The binder covers a surface of the target, a DUF433 domain-containing protein, that runs from a pair of loops across a helical face to a tryptophan-bearing helix near the C-terminus. It is an 80-residue minibinder that makes contact mainly through its third and fourth helices.

Target sequence: MKIQVKHPYITVKQGICGGRPVVKGTRIPVWAIIGYYKKLNYPIEEILKQLPELSPAQIYDAFSFYYDHQKEIEEEIELNSDEGHWKKQPLRDEN

Starting binder: DEEEIREASRAARENPLDREAVRRFVRIAERFGFDGRLRRLLRAYERARRTGDREAALDAVAQYAIGFVYLAKIERRRSQ

Backbone model:
């Protein structure tokens, strides 16, 4: 019953990355890792150079998570690859 | 250059409550053309610190640091 360890390095936590999946113990979202691979064509070793706080195990687990949740992660990648999306994020100083 | 902003981004991500690390990232990013969005990040960050919403400030710094480095690489690739 306690062998459910599908994605041991990935977590969802309220208040971290808007509740989107991140590498446990970091604020690095799965979408960024996959975006480096799919949009920038970075091999794993280059992703490690860009995000040196990660281990290969964490990166491969992010890929495993991605393939279990492709639609959601791909939508995040598209949004964050779009400069217009960044202009729409709430950076406003409102009370 | 690109490596400089990456390292400044990493420093801000790892030390998001360090006001100087965050301001350094903003200044460097502005030299590479990420000006208005990063200034709004700094204002949102300072307001979050002042009101005690530290997790929102941490998340704002981390998300924008990661996202801006990523978007910068996307835009450079599109320019080639």
């Amino acid at each position: 019953m306690k062998i459910q360890v599908k994605h041991p390095y990935i977590t969802v936590k309220q208040g971290i990355c808007g509740g989107r999946p991140v590498v446990k113990g970091t604020r690095i979202p799965v979408w960024a890792i996959i975006g480096y691979y799919k949009k920038l064509n970075y091999p794993i070793e280059e992703i490690l150079k860009q995000l040196p706080e990660l281990s290969p195990a964490q990166i491969y687990d992010a890929f495993s998570f991605y393939y279990d949740h492709q639609k959601e992660i791909e939508e995040e990648i598209e949004l964050n690859s779009d400069e217009g999306h960044w202009k729409k994020q709430p950076l406003r100083d409102e009370n | 250059d690109e490596e400089e902003i990456r390292e400044a981004s990493r420093a801000a991500r790892e030390n998001p409550l360090d006001r100087e690390a965050v301001r350094r990232f903003v200044r460097i990013a502005e030299r590479f053309g990420f000006d208005g969005r990063l200034r709004r990040l700094l204002r949102a960050y300072e307001r979050a610190r002042r009101t005690g919403d530290r997790e929102a400030a941490l998340d704002a710094v981390a998300q924008y640091a990661i996202g801006f480095v990523y978007l910068a690489k996307i835009e450079r690739r599109r320019s080639q």

All structures and binding outcomes here come from computation, and none has been measured. Each step mutates the parent, meaning the best binder so far, which carries forward unless a variant replaces it.

Step 1 combines p.Asp59His and p.Gly67Ala in helix 4. Asp59 touches target Ile16, hydrogen-bonds to the Cys17 backbone and pairs with Arg27, while Gly67 grazes target Trp31 and Trp86. Computed binding drops sharply. No reliable pose emerges, perhaps because histidine cannot replace the carboxylate, though alanine could also crowd the interface.

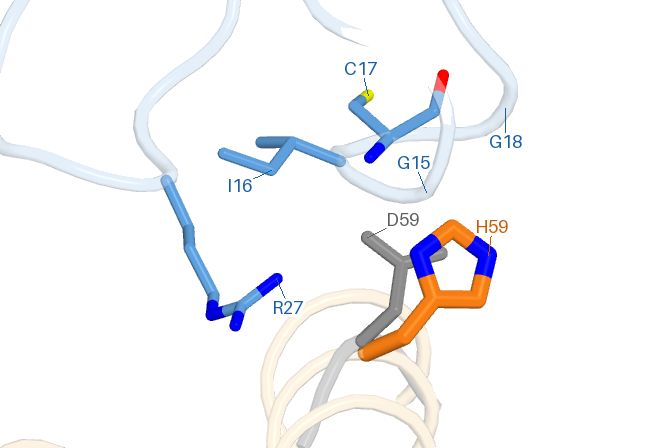
The p.Asp59His variant is overlaid on the parent's pose near target Ile16, Cys17 and Arg27, with the old side chain gray, the new one orange and target residues blue. Here and below, any dashes link polar atoms that lie close in one sampled model; the text follows the consensus of the predictions, so the two can differ.

Step 2 makes p.Gly36Ala, at a helix 3 position without steady contact, and p.Ala62Tyr, where alanine rests on target Arg27. The modelled interface improves, and this variant becomes the parent. Ala36 packs on target Trp86 and forms a backbone hydrogen bond with it. Tyr62 lies against target Arg27 and Ile28 and hydrogen-bonds to Glu53, which loses its salt bridge to binder Arg13. Both mutations plausibly fill unused space.

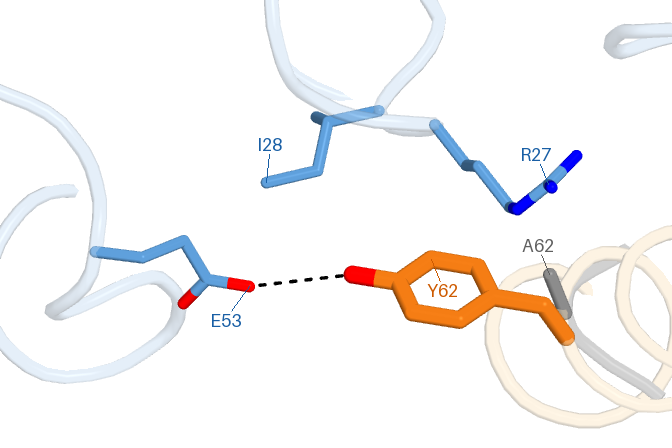
Target Arg27, Ile28 and Glu53 surround p.Ala62Tyr.

In step 3, p.Arg39Tyr replaces a residue with no lasting contact, and p.Glu55Leu removes a salt bridge to target Arg27. Computed binding falls steeply. The variant has no dependable placement, possibly because leucine cannot balance the arginine's charge.

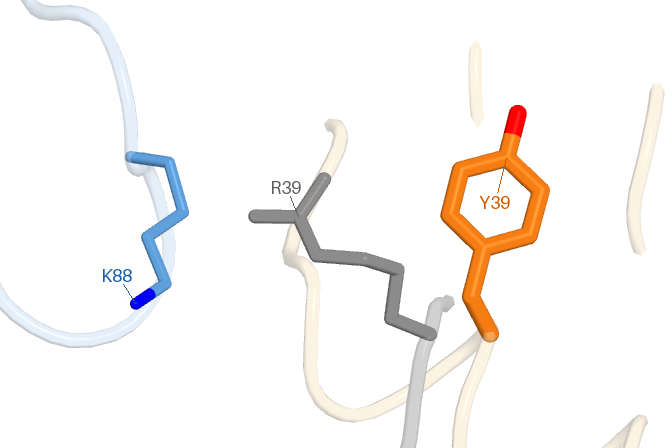
The p.Arg39Tyr variant is overlaid on the parent's pose near target Lys88.

Step 4 brings p.Ala36Thr, p.Glu55Lys, p.Tyr62Trp and p.Arg77Lys. The old residues contact, respectively, target Trp86, Arg27, the Arg27/Ile28/Glu53 patch and Leu40. The modelled interface deteriorates. Thr36 leaves target Trp86, Lys55 only brushes Arg27, and Trp62 keeps Arg27 alone, losses that probably outweigh Lys77 reaching target Lys39. A pose survives even with the charge at 55 reversed, so that salt bridge is not indispensable.

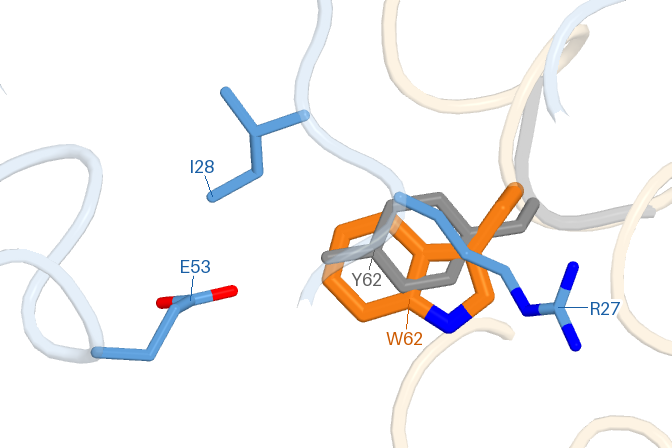
Target Arg27, Ile28 and Glu53 frame p.Tyr62Trp.

Step 5 pairs p.Phe34Lys, in a loop resting on target Lys87, with p.Glu55Gln, at the partner of target Arg27. Down goes computed binding, by a wide margin. The docking is uncertain, but placing lysine beside lysine while neutralizing an acid may be electrostatically costly.

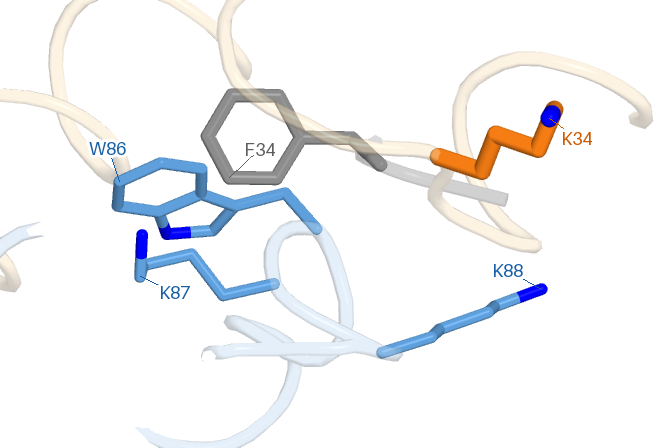
Here p.Phe34Lys appears with target Trp86, Lys87 and Lys88.

Step 6 tries p.Ala36Gly, beside target Trp86, and p.Tyr70Leu. Tyr70 spans target Trp31, Gly35, Leu40, Asn80 and Ser81, hydrogen-bonding to the serine. The modelled interface deteriorates badly. No convincing complex forms, and since the starting binder docks with Gly36, losing the broad ring is the likelier cause.

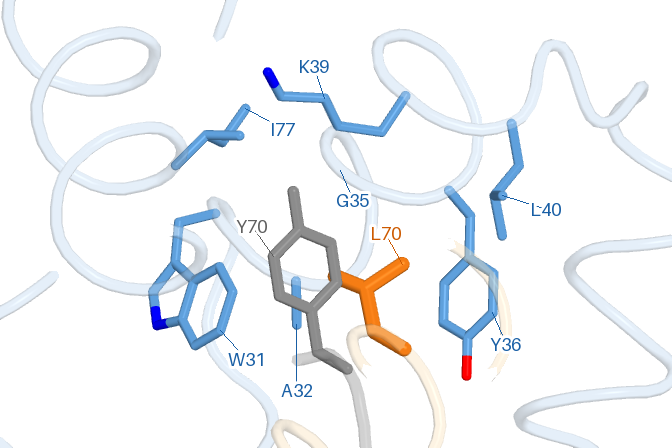
Target Trp31, Gly35, Tyr36 and Leu40 flank p.Tyr70Leu.

Step 7 joins p.Arg39Tyr, at a position lacking steady contact, to p.Arg78Thr, whose arginine pairs with target Glu83 in this parent. Computed binding goes down. Tyr39 finds target Asp93, but Thr78 scarcely reaches Glu83, and binder Ala36 stops packing on target Trp86. The new contact apparently fails to repay those losses.

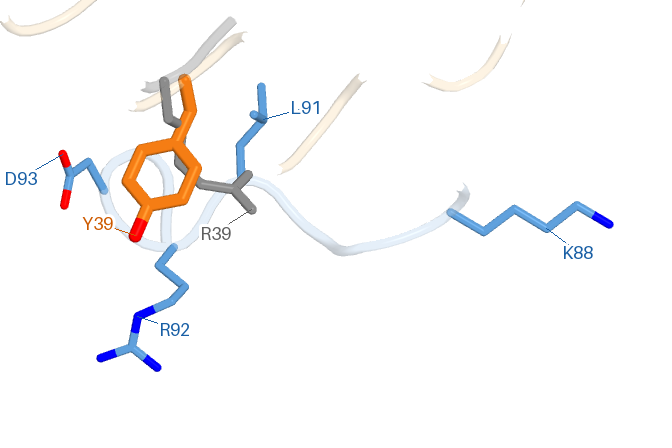
Target Lys88, Leu91, Arg92 and Asp93 are drawn with p.Arg39Tyr.

In step 8, p.Asp59Leu alters the link to target Ile16, Cys17 and Arg27, while p.Lys73Asp changes a residue that lies on target Tyr36 and Leu40 and hydrogen-bonds to Gln50. The result is a large fall in computed binding. The pose is unresolved; leucine's side chain cannot hydrogen-bond, and aspartate probably lacks lysine's reach.

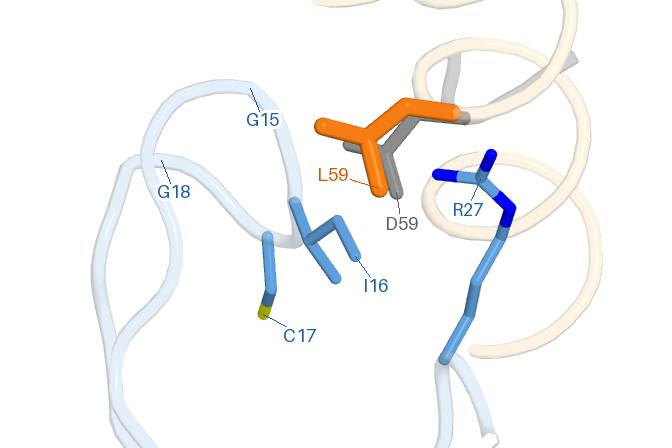
The p.Asp59Leu variant is overlaid on the parent's pose beside target Ile16, Cys17 and Arg27.

Step 9 introduces p.Glu55Trp and p.Gln63Leu. Glu55 pairs with target Arg27, and Gln63 touches target Cys17 and hydrogen-bonds to the Arg27 backbone. The modelled interface deteriorates severely. No trustworthy arrangement appears, suggesting that these loops need polar partners more than hydrophobic bulk.

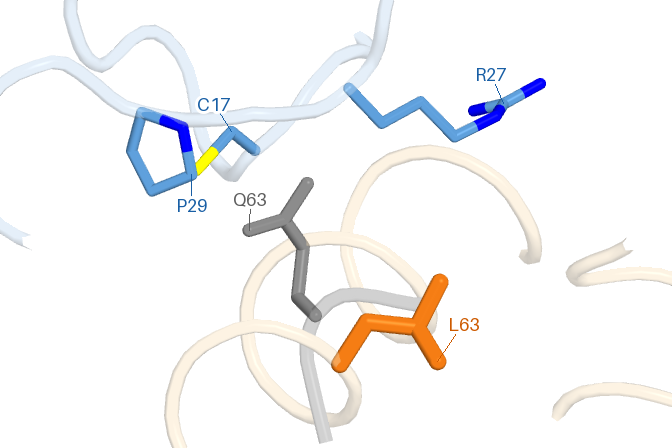
Target Cys17, Arg27 and Pro29 neighbour p.Gln63Leu.

Step 10 makes p.Asp59Asn, facing target Ile16, Cys17 and Arg27, and p.Lys73Ile, facing target Tyr36, Leu40 and Gln50. Computed binding plunges. The binder's position is unclear. Asparagine preserves aspartate's shape, so charge may matter at 59, but the loss of Lys73 could equally be responsible.

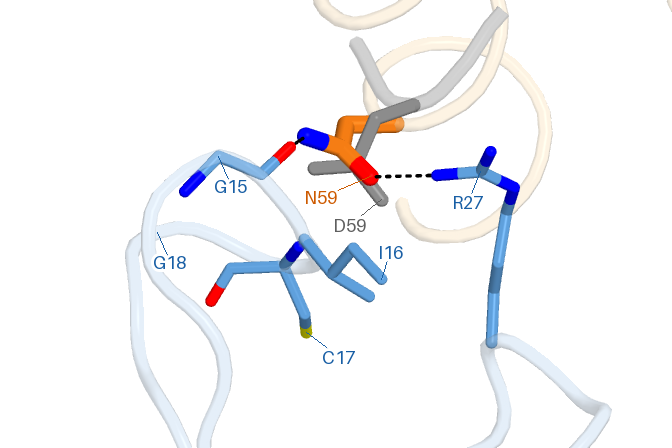
This view shows p.Asp59Asn with target Ile16, Cys17 and Arg27.

Step 11 combines p.Arg37His, p.Leu38Ala, p.Tyr62Glu and p.Tyr70Leu. Arg37 contacts target Asn80 and Trp86, Leu38 has no steady partner, and the tyrosines cover the target's Arg27 patch and helical face. The modelled interface deteriorates greatly. His37 keeps only target Trp86, Glu62 keeps only Arg27, and Leu70 stays on the face but loses Asn80 and Ser81. Binder Gln63 also lets go. Removing both rings probably leaves too little coverage.

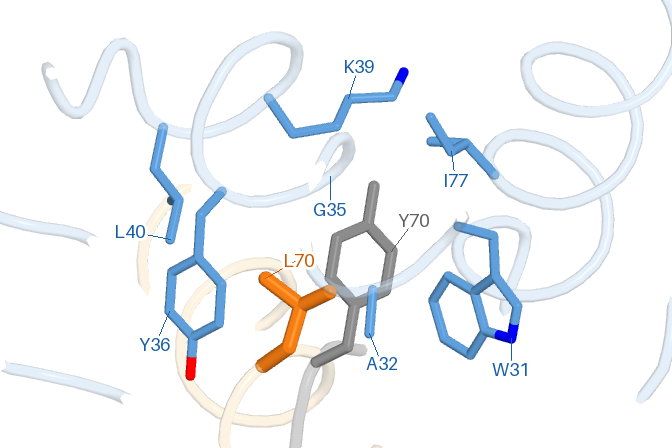
Target Trp31, Ala32, Gly35, Tyr36 and Leu40 surround p.Tyr70Leu.

Step 12 makes p.Ile66Tyr, p.Glu75Asp, p.Arg77Glu and p.Arg78Tyr. Ile66 sits on target Pro29 and Trp31, and Arg77 on target Leu40; Glu75 and Arg78 pair with target Lys87 and Glu83, respectively. Computed binding goes far down. With no credible pose, crowding at 66 and disrupted charge pairs both remain possible explanations.

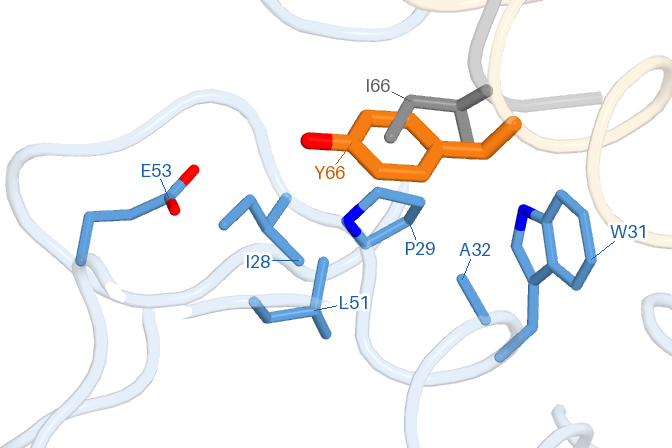
Target Ile28, Pro29 and Trp31 accompany p.Ile66Tyr.

Step 13 tests p.Phe34Tyr, which faces target Lys87, and p.Arg37Leu, where arginine packs on target Trp86 and hydrogen-bonds to Asn80. Computed binding goes up, making this the parent. Tyr34 touches both target Trp86 and Lys87, and Leu37 retains Trp86. Binder Asp35 gains a backbone hydrogen bond to that tryptophan, and binder Lys73 bonds to target Tyr42. A snugger fit around Trp86 may explain the gain, though neither mutation is tested alone.

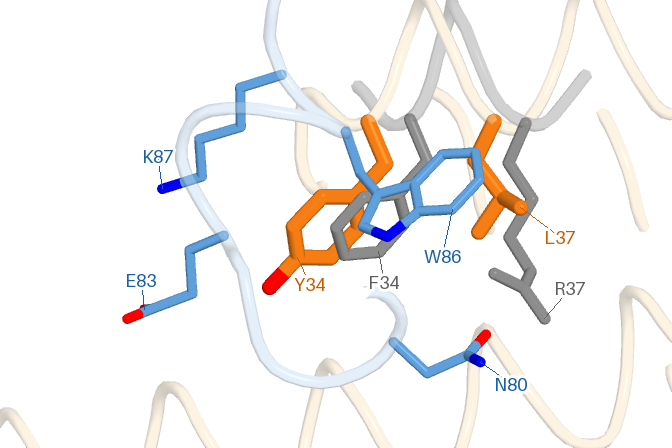
Target Asn80, Trp86 and Lys87 appear with p.Phe34Tyr and p.Arg37Leu.

Step 14 brings p.Arg43Gln, p.Glu55Phe, p.Gln63Arg and p.Tyr70Phe. Arg43 lacks a steady partner, Glu55 and Gln63 engage target Arg27, and Tyr70 covers the helical face. The modelled interface deteriorates drastically. No pose is well supported, perhaps because an acid disappears and a positive charge arrives beside target Arg27.

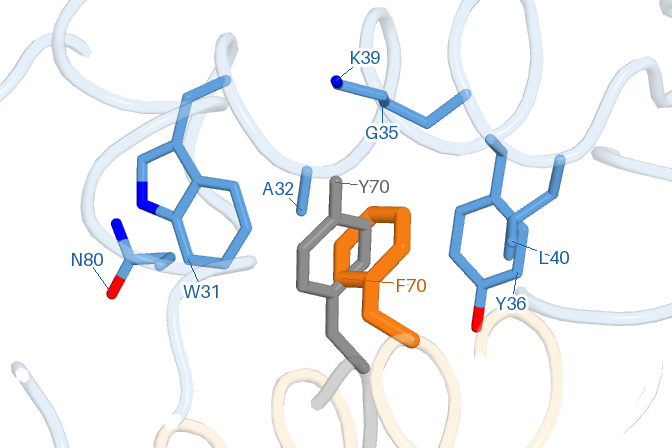
Target Trp31, Gly35, Tyr36 and Leu40 frame p.Tyr70Phe.

In step 15, p.Ala29Ser and p.Thr51Ala alter residues with no stable target contact. They accompany p.Tyr70Phe, whose tyrosine covers the face and hydrogen-bonds to target Ser81, and p.Ile74Leu, on target Leu40 and Glu83. The modelled interface improves, and the variant takes over as parent. Ser29 and Ala51 remain uninvolved. Phe70 keeps the ring's packing and adds target Lys39, while Leu74 touches target Leu40 and Ser81. The hydroxyl at 70 thus seems dispensable, and the previous step's decline probably arises from its other mutations.

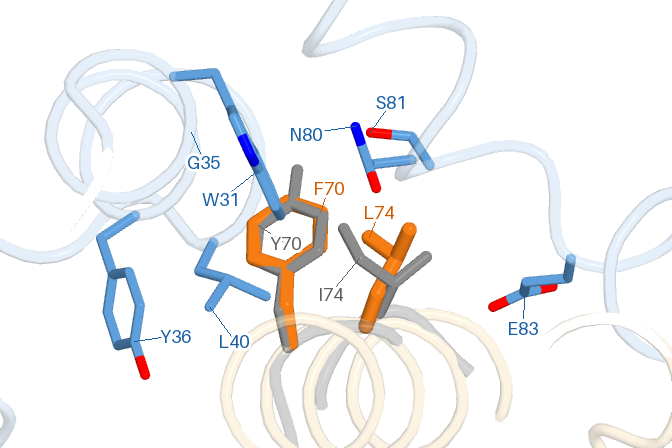
Target Trp31, Leu40, Ser81 and Glu83 are shown with p.Tyr70Phe and p.Ile74Leu.

Step 16 pairs p.Leu37Tyr, on target Trp86, with p.Arg77Phe, on target Leu40 and Asn41. Computed binding declines. Tyr37 still meets the tryptophan, while Phe77 holds only Leu40. The rings gain no partners, but that small contact change does not fully explain the result.

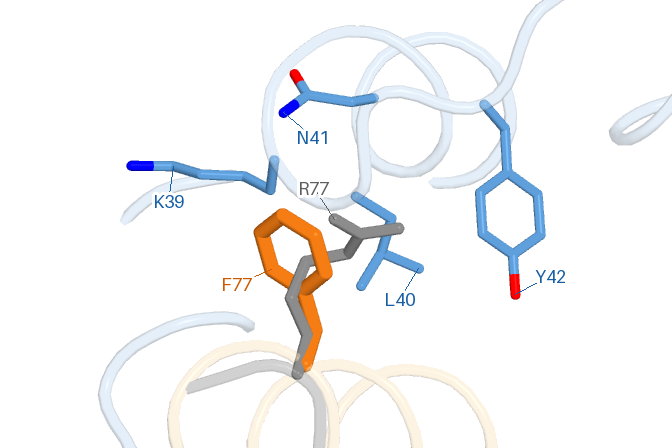
Target Lys39, Leu40, Asn41 and Tyr42 neighbour p.Arg77Phe.

Step 17 makes p.Leu37Ile, against target Trp86, and p.Arg39Lys, whose arginine now rests on target Pro90. The modelled interface deteriorates markedly. Ile37 keeps its contact, but Lys39 has no steady one, and binder Asp35 and Ala36 lose their backbone bonds to target Trp86. Isoleucine's branching near the backbone, or lysine's shorter reach, may shift the start of helix 3.

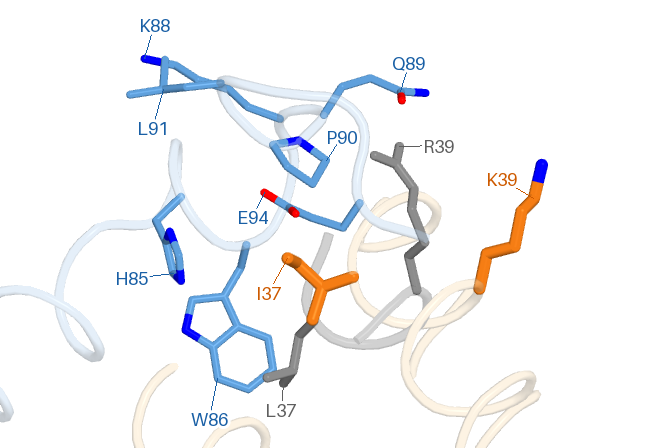
Target Trp86 and Pro90 appear alongside p.Leu37Ile and p.Arg39Lys.

Step 18 combines p.Asp35Glu and p.Ala36Gly, both at backbone partners of target Trp86, with p.Tyr62Glu and p.Phe70Leu, on the target's Arg27 patch and helical face. Computed binding goes down steeply. The backbone bonds persist, but Gly36 loses its packing, Glu62 retains only target Arg27, and Leu70 only target Trp31, Leu40 and Ser81. Smaller side chains again seem to leave the surface underfilled.

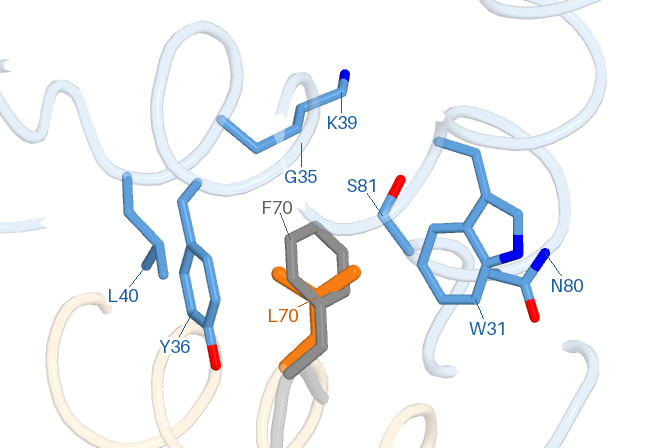
Target Trp31, Gly35, Tyr36, Lys39 and Leu40 surround p.Phe70Leu.

The best design is the one from step 15, with computed binding far above the start and a confidently predicted interface. It carries p.Ala29Ser, p.Phe34Tyr, p.Gly36Ala, p.Arg37Leu, p.Thr51Ala, p.Ala62Tyr, p.Tyr70Phe and p.Ile74Leu.

Final binder: DEEEIREASRAARENPLDREAVRRFVRISERFGYDALLRRLLRAYERARRAGDREAALDAVYQYAIGFVFLAKLERRRSQ

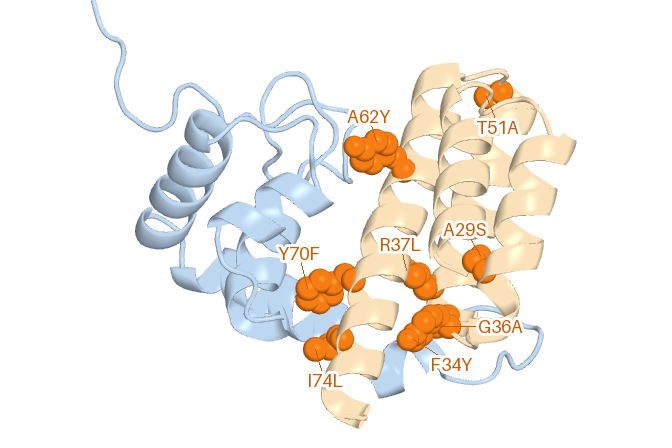
The final complex shows the target in pale blue, the binder in pale orange and side chains changed from the start as orange spheres.

The predictions favor a binder that covers three patches, though mutations always come in groups, so individual preferences are inferences. Around target Arg27, they favor acids at binder positions 55 and 59, glutamine at 63 to bond with the backbone, and tyrosine at 62 to reach target Glu53.

On the helical face, they favor an aromatic ring at binder position 70, supported by Ile66 and Leu74, with long, basic Lys73, Arg77 and Arg78 reaching target Gln50, Asn41 and Glu83, respectively. Around target Trp86, they favor binder Tyr34, Ala36 and Leu37, arranged to preserve the backbone hydrogen bonds from 35 and 36.

The changes to avoid, by these predictions, are stripping polar partners from target Arg27, shrinking the rings at binder positions 62 and 70, replacing Lys73 with a shorter side chain, and unsettling the start of helix 3.